# A nanobody against Cryptic plasmid protein A

The target was Cryptic plasmid protein A, from Betaproteobacteria: MLLIENVKDQVIVDWLKSEFSDAELAAAVSQLAGQRRPYVSNVVKALGVTVPPDVSAKASRAVAADALASMRKNLG

The starting nanobody, numbered sequentially along its chain, was: EVQLVESGGGLVQTGDSLRLSCAASGSISNALYMAWFRQAPGKQRELVARVAIFGFIKYADFAKVRFTISRDTAKQTVYLQMSSLRPEDTAVYYCAVKVNFDKYWGQGTQVTVSS

Every structure and binding outcome here came from a predictive model rather than an experiment.

## The CDR1 and CDR2 loops

We began with Tyr33→Ile/Gly55→Val in the nanobody. Tyr33 lay against target Phe20 and Leu47, hydrogen-bonding to the latter's backbone, while Gly55's backbone bonded to target Glu24. The result was a large predicted loss, with no reliable pose. Isoleucine cannot make tyrosine's side-chain hydrogen bond, and valine restricts a backbone that glycine leaves flexible, so either could have been responsible.

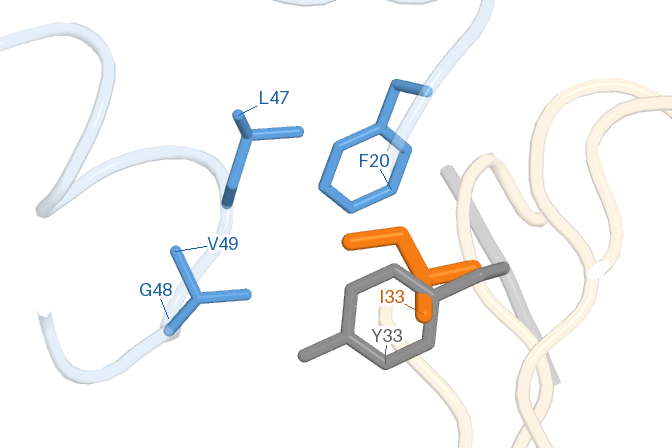
Tyr33→Ile overlaid on the baseline pose near target Phe20 and Leu47, with the old side chain gray, the new one orange and target residues blue. In every panel, a dashed line is a polar contact in that particular model; the description keeps to bonds found in a majority of the models.

Next came Phe56→Ala/Lys58→Arg in CDR2. Phe56 covered the target from Ser18 to Ser21, and Lys58 formed a salt bridge with Glu19. This candidate was less likely to bind, by the model. Arginine preserved the bridge, but alanine kept only a backbone hydrogen bond to target Glu24, making the missing ring the likelier cause.

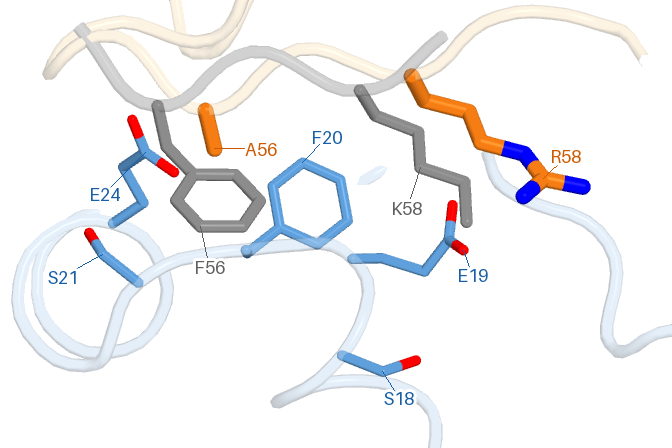
Phe56→Ala/Lys58→Arg beside target Ser18 to Ser21 and Glu24.

The third candidate was Leu32→Met/Tyr33→Leu/Ala52→Tyr. The binder's Leu32 sat against target Ala27, Ala28, Gln31 and Leu47, Tyr33 against Phe20 and Leu47, and Ala52 against Phe20 and Glu24. These substitutions were expected to hurt badly, and the model could not place the nanobody with confidence. Perhaps tyrosine crowded position 52, or position 33 needed its ring.

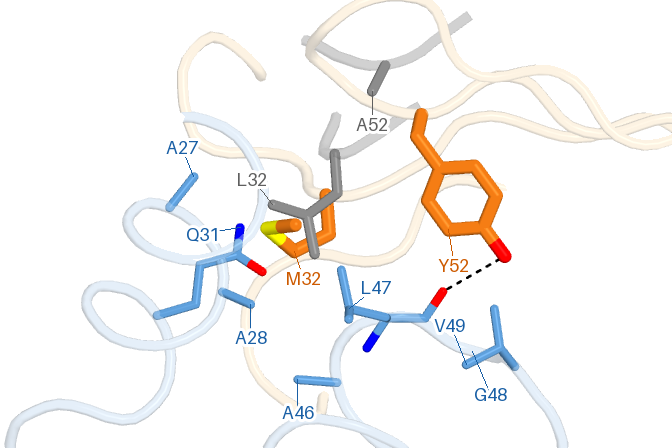
Leu32→Met/Ala52→Tyr with target Ala27, Ala28, Gln31 and Ala46 to Val49.

## The loops facing the target's helices

Leu32→Asp/Asn100→Gln/Phe101→Gly combined that same CDR1 leucine with CDR3 positions. Asn100's backbone bonded to target Gln31, and Phe101 touched the target's own Leu32. The predicted loss was again large, and no dependable complex emerged. Burying a charge against a mostly nonpolar patch is costly, as is removing a contacting ring, and both may have contributed.

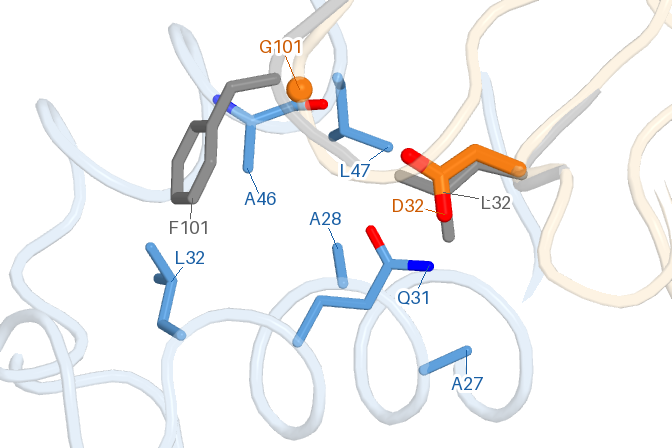
Leu32→Asp/Phe101→Gly overlaid on the baseline pose near target Ala27, Ala28, Gln31, Leu32 and Leu47.

Then came Leu32→Phe/Lys98→Phe/Asn100→Asp. Alongside the leucine on the Ala27 patch and the asparagine at Gln31, this replaced a CDR3 lysine resting on target Leu47. It was a predicted gain and became the baseline.

Phe32 stayed on target Ala27, Ala28 and Leu47 and reached Phe20 and Glu24, while Phe98 spread over Ala46, Leu47 and Gly48. Asp100 made no lasting contact, and the binder's Tyr33 shifted its hydrogen bond to Gly48. Broader nonpolar coverage probably outweighed the hydrogen bonds lost at Gln31, though no substitution was tested alone.

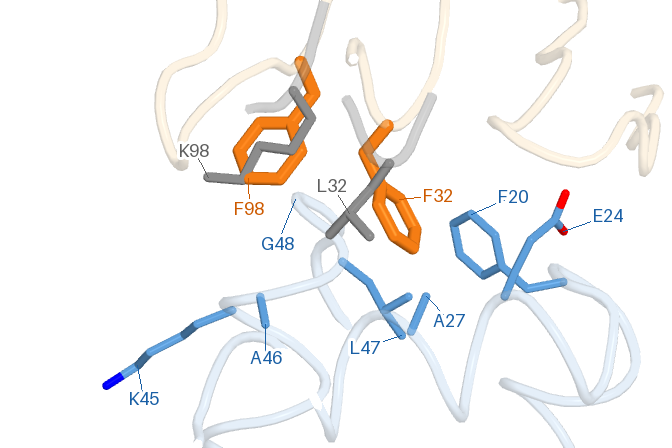
Leu32→Phe/Lys98→Phe with target Phe20, Glu24, Ala27 and Lys45 to Gly48.

On that background came Tyr33→Trp/Phe54→Arg. Tyr33 now touched target Phe20 and Gly48, and Phe54 lay along Ala23, Glu24 and Ala27. The pair was expected to help, so it too was carried into the baseline.

Trp33 kept both neighbors and hydrogen-bonded to the backbone of target Leu47. Arg54 gave up Ala27 but retained Ala23 and the backbone bond to Glu24. Elsewhere, the binder's Phe32 picked up Gln31, and Lys103 bonded to Gly48's backbone. The larger indole may have fitted better, or arginine's charge may have suited the acidic surroundings, although it formed no salt bridge.

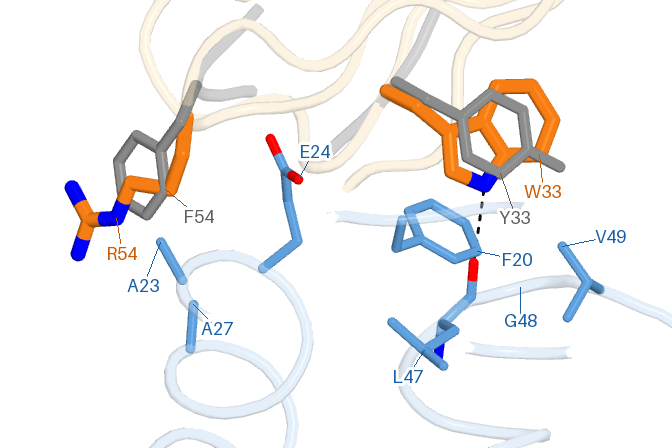
Tyr33→Trp/Phe54→Arg with target Phe20, Ala23, Glu24, Leu47 and Gly48.

## The Glu19 and Leu47 patches

Arg50→Ile/Arg54→Ser/Phe98→Ile followed. Arg50 held target Glu19 through a salt bridge and a hydrogen bond to its backbone, and also touched Phe20. Arg54 lay on Ala23 and Glu24, and Phe98 on Ala46 to Gly48. By the model, the candidate was far less likely to bind, and its position was unresolved. Losing the charge pairing, the flat ring or both could explain that.

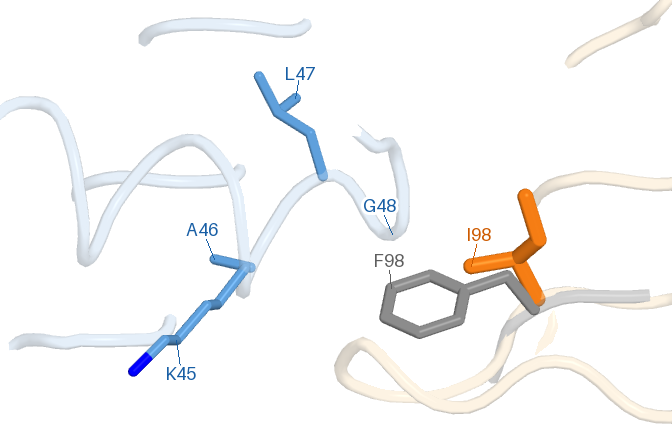
Phe98→Ile overlaid on the baseline pose beside target Lys45 to Gly48.

Arg54→Phe/Phe98→Lys restored starting residues at those same Glu24 and Leu47 patches. This brought a large predicted loss. Phe54 regained target Ala27, while Lys98 bonded to Ala46's backbone and touched Gly48 but left Leu47. The binder's Phe101 also lost its contact with Ala46. Since an earlier baseline had accommodated Phe54, suspicion fell mainly on the lysine, whose hydrogen bond seemed a poor trade for aromatic packing.

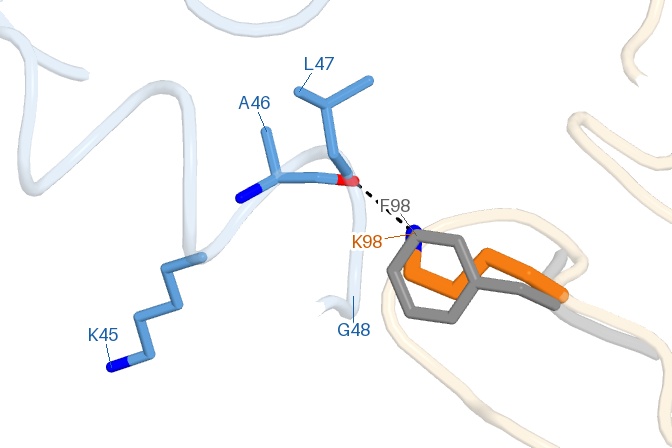
Phe98→Lys beside target Lys45 to Gly48.

Phe98→Asn/Phe101→Tyr altered the CDR3 rings that met at target Ala46. The substitutions were expected to hurt. Tyr101 extended its reach to target Gln31 and Lys45, but Asn98 only grazed Ala46 to Gly48, and the binder's Phe32 lost Glu24. A short polar side chain at 98 probably left too much of the patch uncovered.

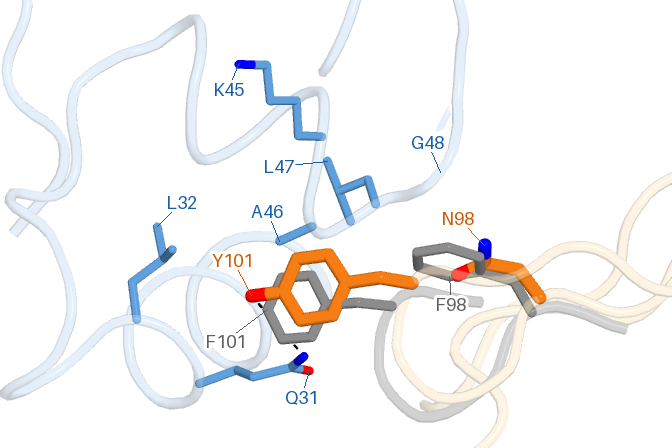
Phe98→Asn/Phe101→Tyr with target Gln31 and Lys45 to Gly48.

Lys58→Ser/Phe101→Ile replaced the lysine paired with target Glu19 and the ring touching Ala46. A large predicted loss followed, without a trustworthy pose. Serine is short and uncharged and cannot sustain a salt bridge, though the branched isoleucine may also have fitted poorly.

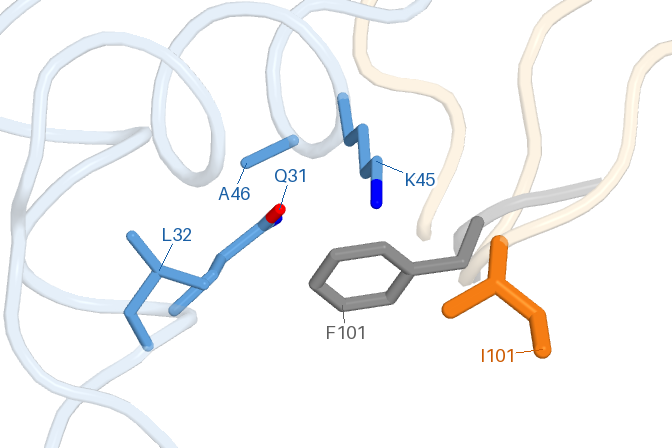
Phe101→Ile overlaid on the baseline pose near target Gln31, Leu32, Lys45 and Ala46.

In Phe56→Leu/Lys58→Trp/Phe98→Leu, the outgoing rings covered target Glu19 to Ser21 and Ala46 to Gly48, and the lysine bridged to Glu19. Binding became much less likely, by the model, which settled on no clear arrangement. All the replacements were hydrophobic, suggesting that hydrophobicity alone could not stand in for ring shape and complementary charge.

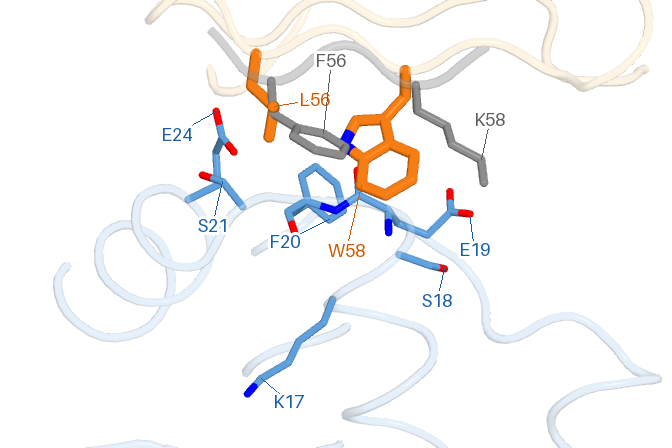
Phe56→Leu/Lys58→Trp overlaid on the baseline pose near target Lys17 to Ser21 and Glu24.

## Around Phe20, Glu24 and Ala46

Ala52→Ile/Ile53→His changed neighboring CDR2 residues. Ala52 nestled against target Phe20 and Glu24, whereas Ile53 only brushed Glu24 and Ala27. This was expected to hurt severely, and no reliable complex was obtained. With Ile53 so peripheral, crowding at 52 seemed the more plausible explanation.

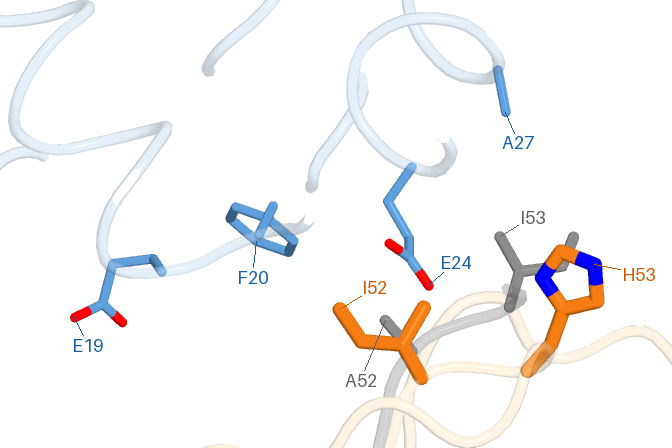
Ala52→Ile/Ile53→His with target Glu19, Phe20, Glu24 and Ala27.

Ala52→Asn/Lys58→Arg involved the same alanine and the lysine at target Glu19. The predicted loss was large. Asn52 bonded to Glu19's backbone instead of contacting Phe20 and Glu24, and Arg58 bridged to both Glu19 and target Asp54. Meanwhile, the binder's Arg50 lost its hydrogen bond to Glu19's backbone, and Phe32 left Ala28 and Gln31. The nanobody had apparently shifted, and the new polar contacts did not seem to repay the disrupted fit.

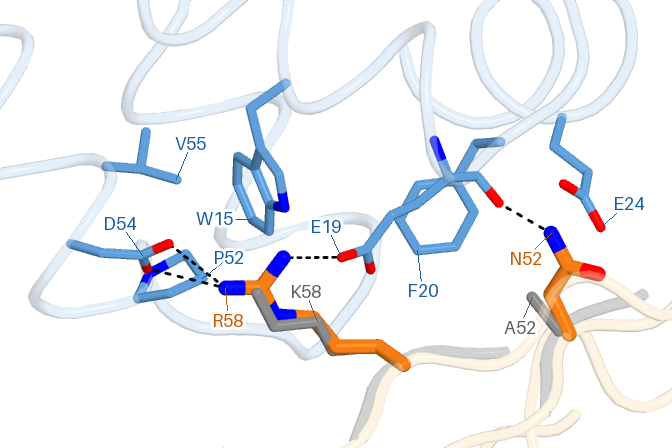
Ala52→Asn/Lys58→Arg, with the old binder overlaid on the new pose, near target Glu19, Phe20, Glu24 and Asp54.

Arg54→Gln/Phe56→Tyr exchanged residues lying on target Ala23 and Glu24 and on Glu19 to Ser21, respectively. Predicted binding was essentially unchanged, and the baseline stood. Both newcomers reproduced the old contacts, including the bonds to Glu24, which came from the binder's backbone. Apparently position 54 did not require a charge, and the ring at 56 tolerated a hydroxyl.

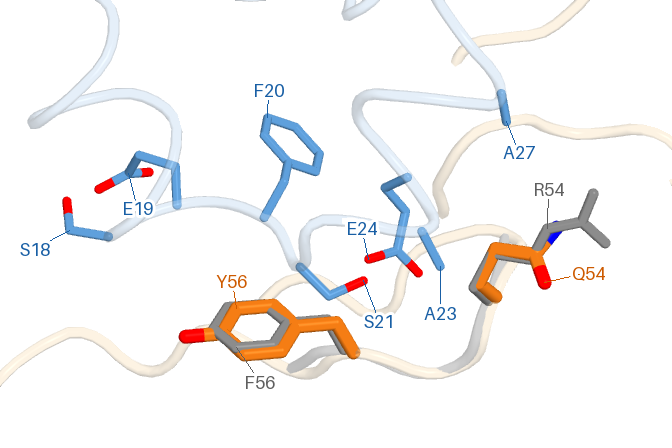
Arg54→Gln/Phe56→Tyr with target Glu19 to Ser21, Ala23 and Glu24.

Ala52→Ile/Phe101→Tyr paired the site against target Phe20 and Glu24 with the ring on Ala46. This candidate was far less likely to bind, by the model, and had no well-defined pose. Tyr101 had appeared earlier in a candidate that still docked, which pointed toward Ile52.

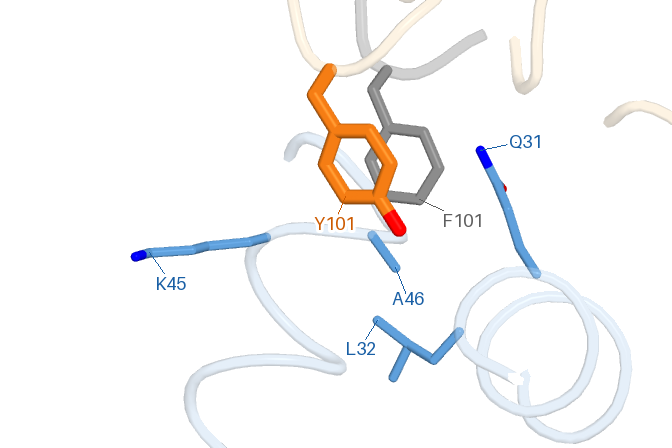
Phe101→Tyr near target Gln31, Leu32, Lys45 and Ala46.

Ala52→Leu/Ile53→Thr returned to the alanine against target Phe20 and Glu24 and its lightly engaged neighbor. It too gave a large predicted loss and an uncertain placement. Every enlargement of Ala52 had accompanied a steep decline, consistent with a tight space, although each came with another substitution.

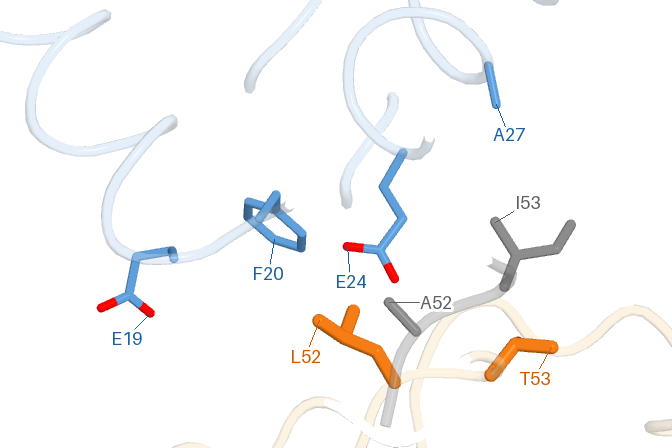
Ala52→Leu/Ile53→Thr with target Glu19, Phe20, Glu24 and Ala27.

## The interface as a whole

The best design came from the sixth candidate and carried Leu32→Phe/Tyr33→Trp/Phe54→Arg/Lys98→Phe/Asn100→Asp. It had a confidently modelled interface and was far more likely to bind than the starting nanobody, by the model.

Its sequence was: EVQLVESGGGLVQTGDSLRLSCAASGSISNAFWMAWFRQAPGKQRELVARVAIRGFIKYADFAKVRFTISRDTAKQTVYLQMSSLRPEDTAVYYCAVFVDFDKYWGQGTQVTVSS

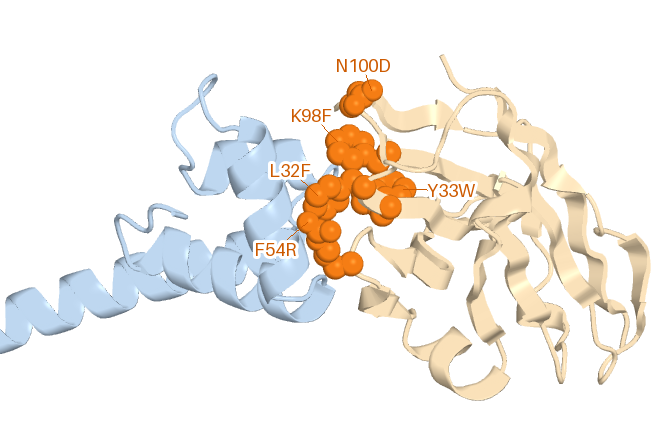
The final complex, with the target pale blue, the binder pale orange and side chains that differ from the start as orange spheres.

The predictions favored aromatic coverage of this target's nonpolar surface. That meant the binder's Phe32 over target Ala27, Ala28 and Leu47, Trp33 against Phe20 and Gly48, and Phe98 across Ala46 to Gly48, with Phe101 alongside. Position 56 suited phenylalanine or tyrosine over target Glu19 to Ser21.

They also favored positive charges at binder positions 50 and 58 to pair with target Glu19, and a compact Ala52. Target Glu24 was held by the backbone of binder residues 54 to 56, where glycine was retained at 55 and position 54 accepted arginine or glutamine.

The changes to avoid, by these predictions, were enlarging position 52, removing the charges facing Glu19, and trading the interface rings for aliphatic or polar side chains. Because substitutions always came in groups, each of these preferences remained an inference.